Redesigning a minibinder against a YubB ferredoxin-like domain

The starting design is a three-helix minibinder of 64 residues, set against a YubB ferredoxin-like domain-containing protein from Bacteroidales. Nothing here has been assayed, so every structure and every effect on binding is a model's prediction.

Target: MPNWAFTSYVVTGEKKEVCDLYEKMKSLEERDGSLVKNAFGRTWLGNLVTLLGGSWEKVFCRGWWSNLRKDCDDGALRFDTESAWAELKDVRQFLQSKYPSLNIYFQSEEPGMAIYETNDGDGEYFPERIKVDHREDGDEYFETWEEVYEHVTGITGVCVSSYGELCAATKAYNKEHPENCIYFNEFKTVEE

Starting design: MTRKERNARIYREIVRMWEEAMKRVRNQRQSEESDDLLHYLTKEVQAGNKTYEEAREAFEMVLQ

This is the structural model for those sequences.
Amino acid sequence: MPNWAFTSYVVTGEKKEVCDLYEKMKSLEERDGSLVKNAFGRTWLGNLVTLLGGSWEKVFCRGWWSNLRKDCDDGALRFDTESAWAELKDVRQFLQSKYPSLNIYFQSEEPGMAIYETNDGDGEYFPERIKVDHREDGDEYFETWEEVYEHVTGITGVCVSSYGELCAATKAYNKEHPENCIYFNEFKTVEE
Amino acid sequence: MTRKERNARIYREIVRMWEEAMKRVRNQRQSEESDDLLHYLTKEVQAGNKTYEEAREAFEMVLQ
Repeated sequence: MPNWAFTSYVVTGEKKEVCDLYEKMKSLEERDGSLVKNAFGRTWLGNLVTLLGGSWEKVFCRGWWSNLRKDCDDGALRFDTESAWAELKDVRQFLQSKYPSLNIYFQSEEPGMAIYETNDGDGEYFPERIKVDHREDGDEYFETWEEVYEHVTGITGVCVSSYGELCAATKAYNKEHPENCIYFNEFKTVEE
Repeated sequence: MTRKERNARIYREIVRMWEEAMKRVRNQRQSEESDDLLHYLTKEVQAGNKTYEEAREAFEMVLQ
């Protein structure tokens, strides 16, 4: 059984190339059936690789996309994936081979091995670098530790104003609420 | 029935289909795809995008 990575993607570049990629992905979503016969359906990444003239057997495609959109404000293409083990680096490299102008930014989380990563070093597209998971109340994402302190103060009722106080408050809270624990993780920048 | 209870029931049904599929896998590709289907089909049925019958058909497709 794989661990599952959830990844958000932002694709920028020359308008013609970004629009062409969007139209290709959209055509696969709107197609009558999957381009490649497969059990995962229209948005399996192997369909996109095949449409663009590649081999899904040579590109790691164990995932599917969702939430495909093109932002009218900045013209960026956005989509999310769920994929086995890791974000889809092979697919990113394949797309860049077909569309040389593209910059493909991602922020990816794989909780099973506690892997939280982004290639958006400046935070231009993924400024929220801290995830707080509150088991029954859901996840929230924050830009700053000060926002996290305020959020956790609200949950625990204990004033949190530093990283040390955050660790102590969450430890105490989790001891008393084992079915509704608080966890936090920071997305780290990876070099590519 | 609560949404949490419904989703747990769906998960258990897809696990049962996966267990039946795993008795029949013949190679690494079929094993990996069946494992991936457990995750994928659980979410699709929970979301109301697929029926149990469609889930069974997906496992059969992998086993061909």

The binder's second helix makes most of the contact, lying across the target's loop residues Met1, Ala39, Phe40 and Arg62 and its strand residues Trp4, Trp64 and Glu82. The first helix reaches target Met1 and Glu136, and the third rests on target Lys37 to Ala39. All changes are in the binder, and each mutant is built from and compared with the baseline, the best design so far.

Problem: Tyr40 packs against target Phe40 and Trp64 and hydrogen-bonds to the Phe40 backbone. What does Tyr40 to His do?

Solution: The change is predicted to be helpful and enters the baseline. His40 gives up the contacts with target Phe40 but both packs against and hydrogen-bonds to Trp64. A small polar ring may suit the edge of that indole.

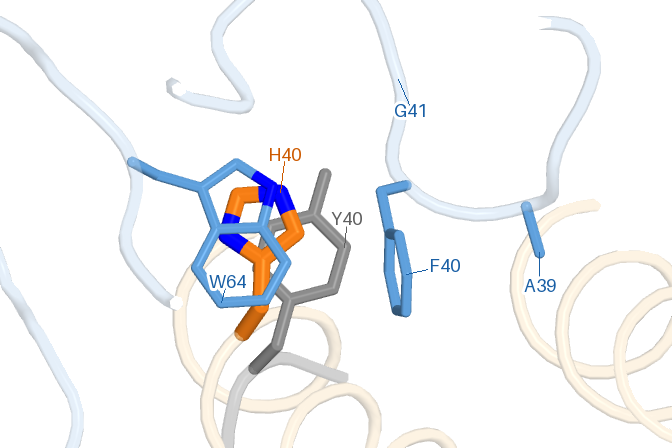
Tyr40 to His near target Phe40 and Trp64, with the old side chain gray, the new one orange and target residues blue. Each close-up shows one of several predicted models, with close polar atoms joined by dashes; the discussion ignores those that don't recur across predictions.

Problem: Glu32 forms a salt bridge with target Arg62, Glu33 lies against target Phe40, and Glu53 has no lasting target contact. What follows from Glu32 to Trp, Glu33 to Gln and Glu53 to Ala?

Solution: Together they are predicted to be helpful, and all are kept. Trp32 spreads over target Phe40, Trp56 and Arg62, Gln33 stays on Phe40, and Ala53 makes no steady contact. Binder His40 gains a hydrogen bond to the target's Phe40 backbone. Covering an aromatic patch plausibly outweighs the lost salt bridge, though no single change can be credited.

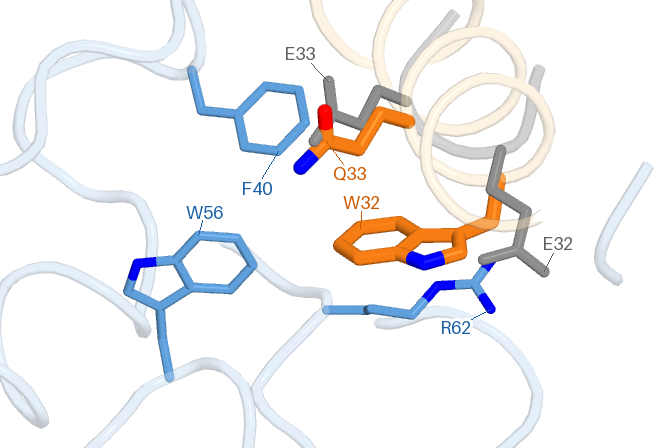
Glu32 to Trp and Glu33 to Gln beside target Phe40, Trp56 and Arg62.

Problem: Gln33 rests on target Phe40. How does Gln33 to Asn fare?

Solution: It is predicted to be harmful. Asn33 still meets target Phe40, and binder Asp36 gains packing on Phe40 and Arg62, but binder Trp32 loses Phe40 and Trp56. The longer glutamine may help seat the neighboring tryptophan.

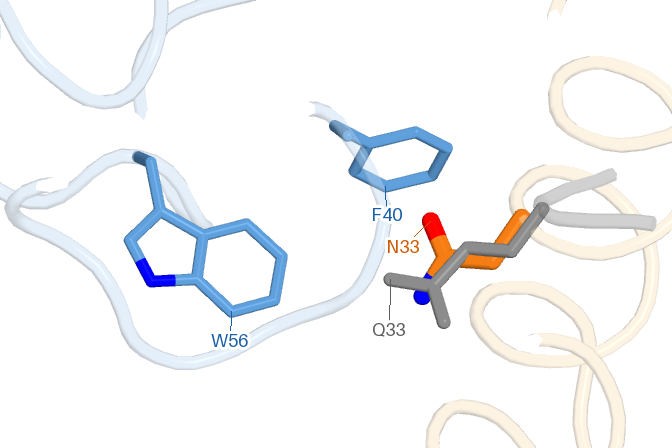
Gln33 to Asn with target Phe40 and Trp56.

Problem: Asp35 sits against target Met1 and Pro2. What comes of Asp35 to Val?

Solution: The prediction is strongly harmful, with no reliable placement of the binder. A short acid may suit the target's amino terminus, and branched valine also favors helices poorly.

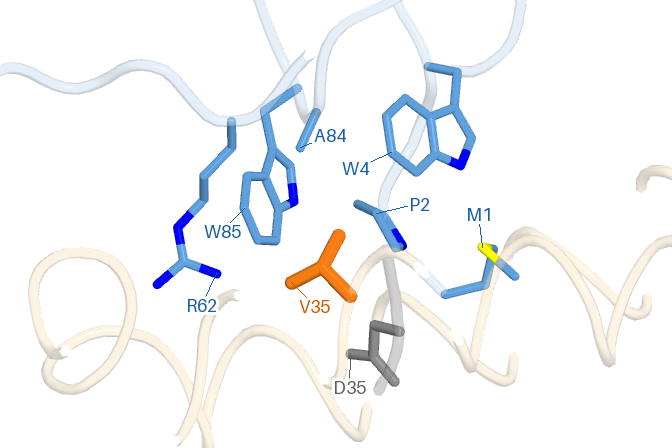
Asp35 to Val near target Met1, Pro2, Trp4 and Arg62.

Problem: Ala58, in the third helix, only grazes target Ala39. What is the effect of Ala58 to Trp?

Solution: This is predicted to be very harmful, and the complex becomes uncertain. There is probably no room for an indole between the helix and the target's loop.

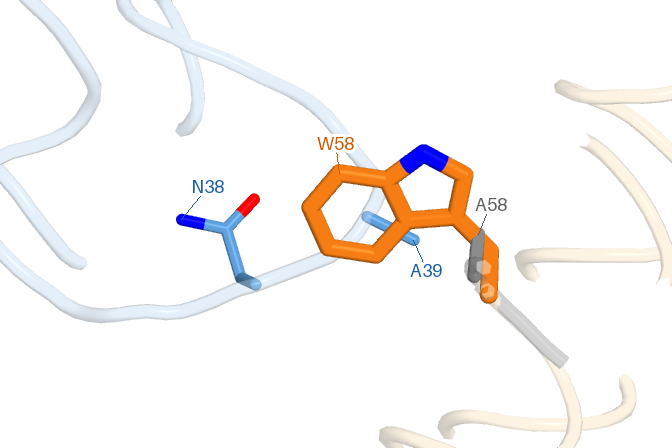
Ala58 to Trp beside target Asn38 and Ala39.

Problem: Trp18 leans on target Met1, while Ser31 and Val62 have no steady target contact. What about Trp18 to Tyr, Ser31 to Ala and Val62 to Leu?

Solution: The set is predicted to be severely harmful. Tyr18 keeps target Met1, Ala31 stays clear, and Leu62 brushes target Ala39. Elsewhere, binder Trp32 leaves target Trp56, His40 loses its backbone hydrogen bond, and Lys43 stops packing on target Glu82. These scattered losses suggest a shifted helix, without showing which change is responsible.

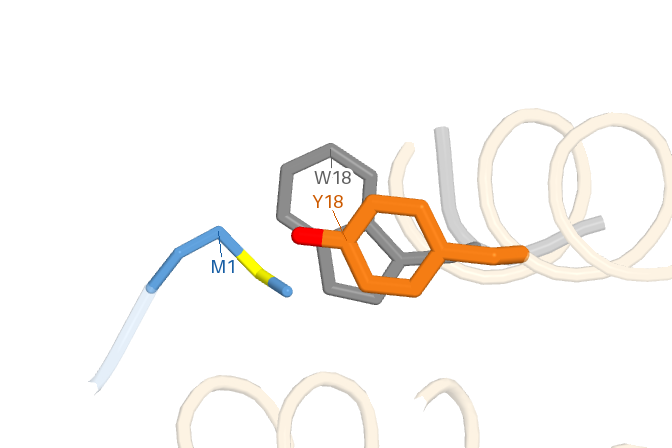
Trp18 to Tyr next to target Met1.

Problem: Leu37 nestles against target Ala39 and Phe40. How does Leu37 to Phe turn out?

Solution: It is predicted to be highly harmful, leaving no dependable binding pose. Phenylalanine is also hydrophobic, so its larger, rigid shape is the likely trouble.

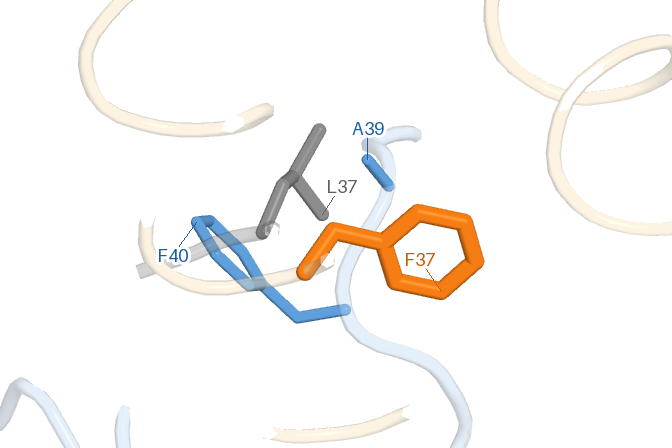
Leu37 to Phe at target Ala39 and Phe40.

Problem: Lys4 pairs with target Glu136, and Met61 lies on target Asn38 and Ala39. What do Lys4 to Met and Met61 to Leu do?

Solution: The pair is predicted to be harmless, with no real gain, so the baseline stands. Met4 loses the salt bridge, while Leu61 keeps both contacts. The outlying charge pair seems dispensable.

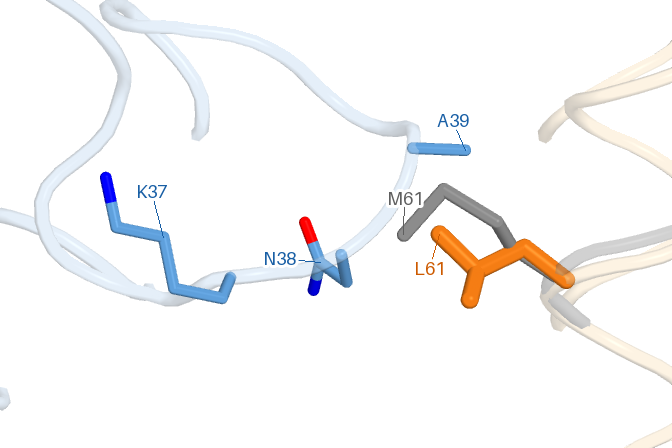
Met61 to Leu along target Lys37, Asn38 and Ala39.

Problem: His40 hydrogen-bonds to target Trp64 and the Phe40 backbone and packs on Trp64, while Ala58 skims target Ala39. What happens with His40 to Tyr and Ala58 to Gly?

Solution: The combination is predicted to be helpful and becomes the baseline. Tyr40 packs against both target Phe40 and Trp64 without those hydrogen bonds, Gly58 still skims Ala39, and binder Lys43 loses its packing on target Glu82. Since histidine was preferred earlier, context apparently matters. Glycine may give the target's loop room, but its share is not isolated.

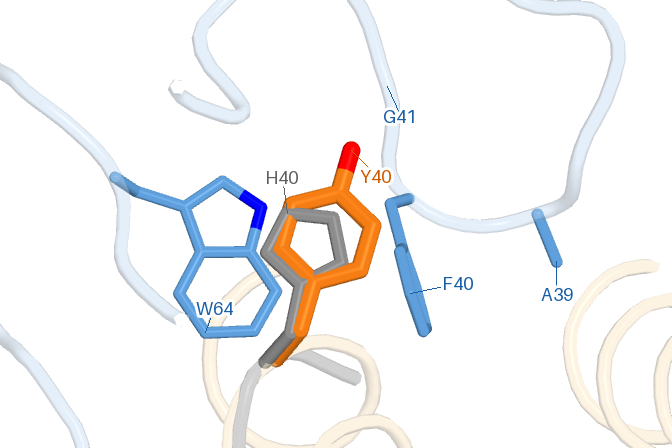
His40 to Tyr near target Phe40 and Trp64.

Problem: Asp35 touches target Met1 and Pro2, Leu38 touches Met1, and Tyr40 touches Phe40 and Trp64. How do Asp35 to Glu, Leu38 to Val and Tyr40 to Gln fare?

Solution: They are predicted to be very harmful. Glu35 and Val38 both reach target Met1, but Glu35 loses Pro2, and Gln40 retains only Trp64. Thinner packing at two sites may be the cause.

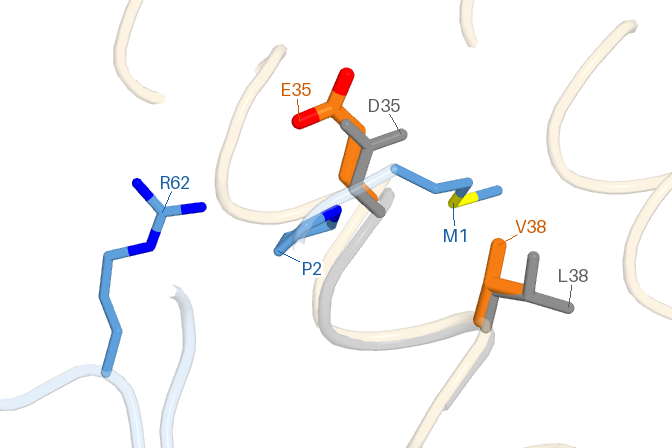
Asp35 to Glu and Leu38 to Val near target Met1, Pro2 and Arg62.

Problem: Lys4 now has no steady target contact, Leu37 meets target Ala39 and Phe40, and Tyr40 meets Phe40 and Trp64. What results from Lys4 to Arg, Leu37 to Arg and Tyr40 to Phe?

Solution: This mutant is predicted to be severely harmful, and its position on the target is unresolved. A long, charged arginine in leucine's snug spot is the likeliest cause, though the changes are not separated.

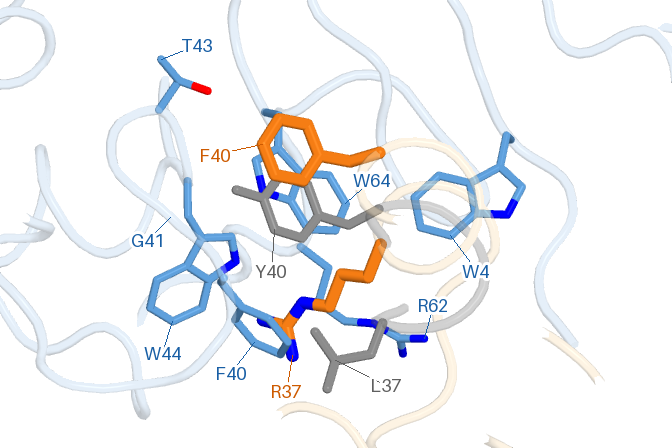
Tyr40 to Phe and Leu37 to Arg, laid onto the baseline's pose, near target Phe40, Trp44 and Trp64.

Problem: Asp35 contacts target Met1 and Pro2, and Lys43 forms a salt bridge with target Glu82. What about Asp35 to Val with Lys43 to Tyr?

Solution: The predicted effect is strongly harmful. Val35 keeps both contacts, while Tyr43 finds no steady partner. The lost salt bridge may contribute, but Val35 was already damaging alone in an earlier baseline.

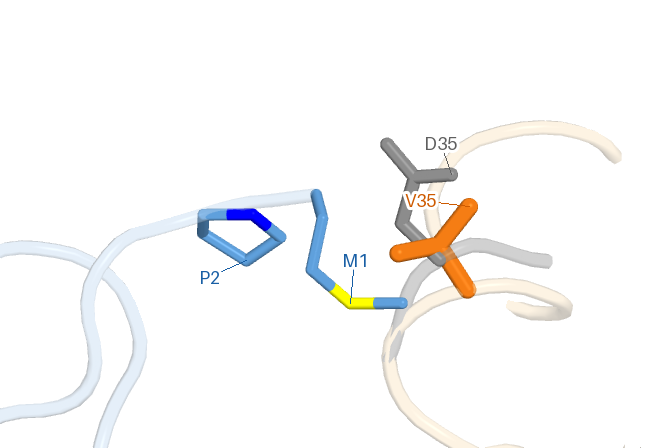
Asp35 to Val beside target Met1 and Pro2.

Problem: Trp18 packs against target Met1. What does Trp18 to Tyr do by itself?

Solution: It is predicted to be harmless but no better, and Trp18 stays. Tyr18 also packs on target Met1, so either ring seems adequate. This points to Ser31 to Ala or Val62 to Leu in the earlier loss, although the baseline has since changed.

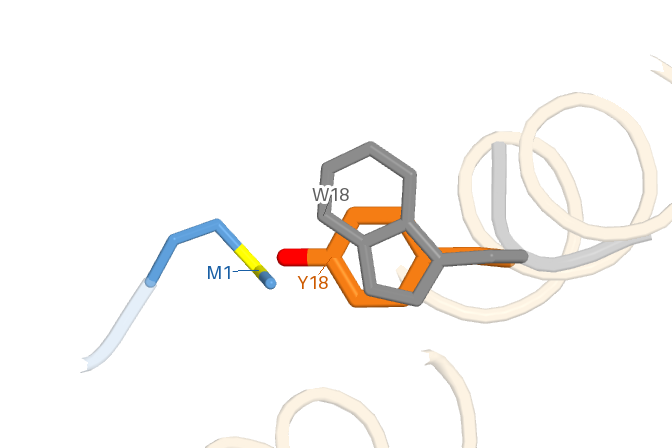
Trp18 to Tyr against target Met1.

Problem: Asp35 rests on target Met1 and Pro2, Asp36 packs on Trp4 and pairs with Arg62, and Lys43 pairs with Glu82. What follows from Asp35 to Glu, Asp36 to Glu and Lys43 to Tyr?

Solution: The trio is predicted to be highly harmful, and no trustworthy complex emerges. Both acids keep their charge, so their extra length, the loss of the lysine, or both may be responsible.

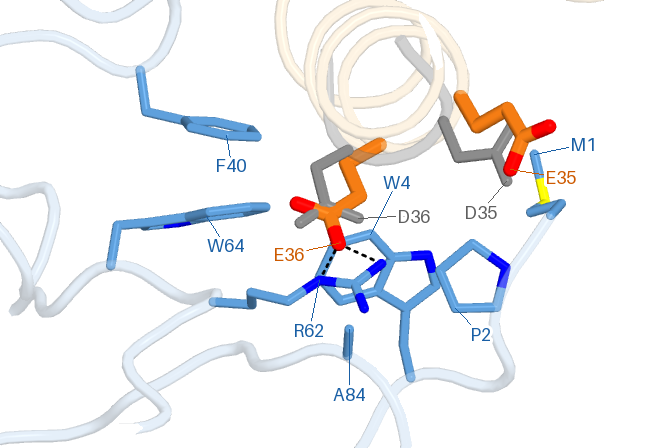
Asp36 to Glu and Asp35 to Glu near target Met1, Pro2, Trp4 and Arg62.

Problem: Leu38 lies against target Met1. How does Leu38 to Gly fare?

Solution: The change is predicted to be harmful. Gly38 loses target Met1, although binder Asp36 gains packing on target Arg62. Glycine probably leaves the methionine less covered and loosens the helix.

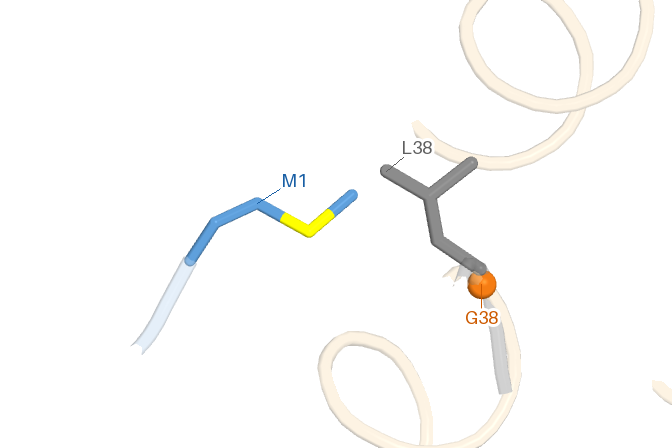
Leu38 to Gly next to target Met1.

Problem: Asp36 and His39 both pack on target Trp4 and bond to Arg62 and Glu82 respectively, while Tyr40 covers target Phe40 and Trp64. What comes of Asp36 to Ser, His39 to Asn and Tyr40 to Met?

Solution: Together they are predicted to be very harmful, with no convincing docked arrangement. A charge and two rings leave the center of the interface at once, so the blame cannot be divided.

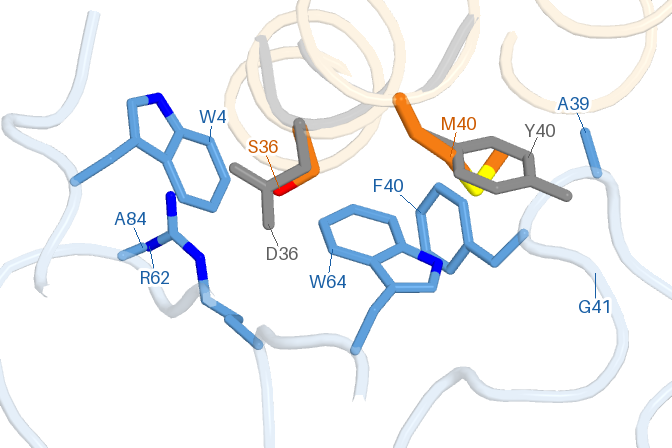
Asp36 to Ser and Tyr40 to Met, laid onto the baseline's pose, near target Trp4, Phe40, Arg62 and Trp64.

Problem: Asp36 touches target Trp4 and forms a salt bridge with target Arg62. What does Asp36 to Ser do alone?

Solution: It is predicted to be severely harmful, again without a reliable pose. Serine cannot balance the arginine's charge, which suggests that this salt bridge anchors the helix.

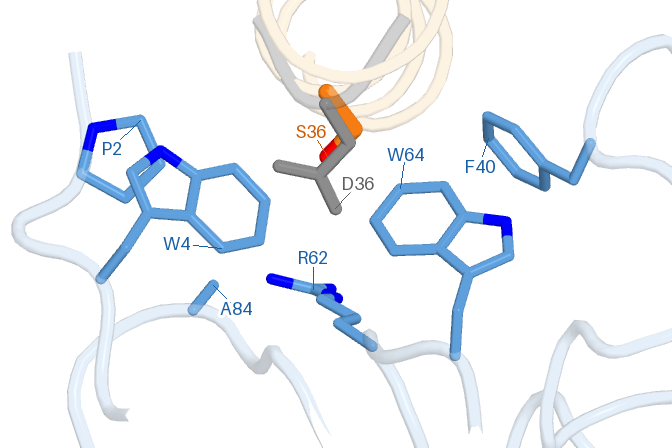
Asp36 to Ser near target Trp4, Arg62 and Trp64.

The best design is the baseline carrying Glu32 to Trp, Glu33 to Gln, Glu53 to Ala and Ala58 to Gly, with Tyr40 restored. It is predicted to be far better than the start, with a confidently modelled interface.

Final design: MTRKERNARIYREIVRMWEEAMKRVRNQRQSWQSDDLLHYLTKEVQAGNKTYAEAREGFEMVLQ

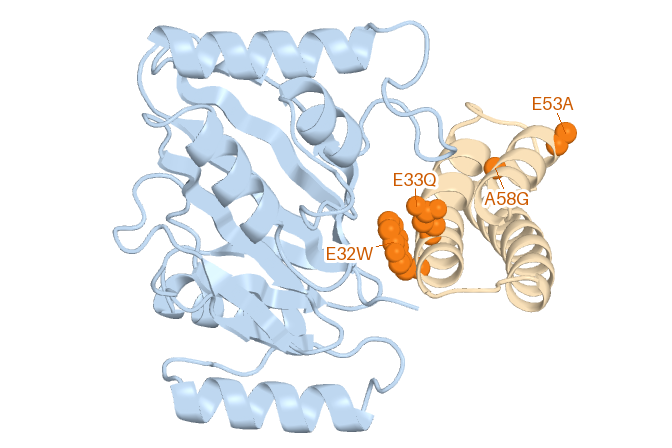
The whole final complex, with the target pale blue, the binder pale orange and side chains that differ from the start as orange spheres.

The predictions favor a binder whose second helix carries the interface. They favor aspartate at 36 against target Arg62 and Trp4, aspartate at 35 by target Met1 and Pro2, and leucines at 37 and 38 against target Phe40 and Met1 respectively. Tryptophan at 32, with glutamine at 33, suits the target's Phe40, Trp56 and Arg62 patch. Position 40 takes tyrosine or histidine against target Trp64, depending on context. Binder His39 and Lys43 offer polar partners for target Glu82, though neither was changed alone.

The binder's edges look more tolerant, accepting either ring tried at 18 and methionine at 4 together with leucine at 61. The predictions disfavor bulk at 37 and 58, shortening 33, stripping the side chain from 38, and replacing either central aspartate.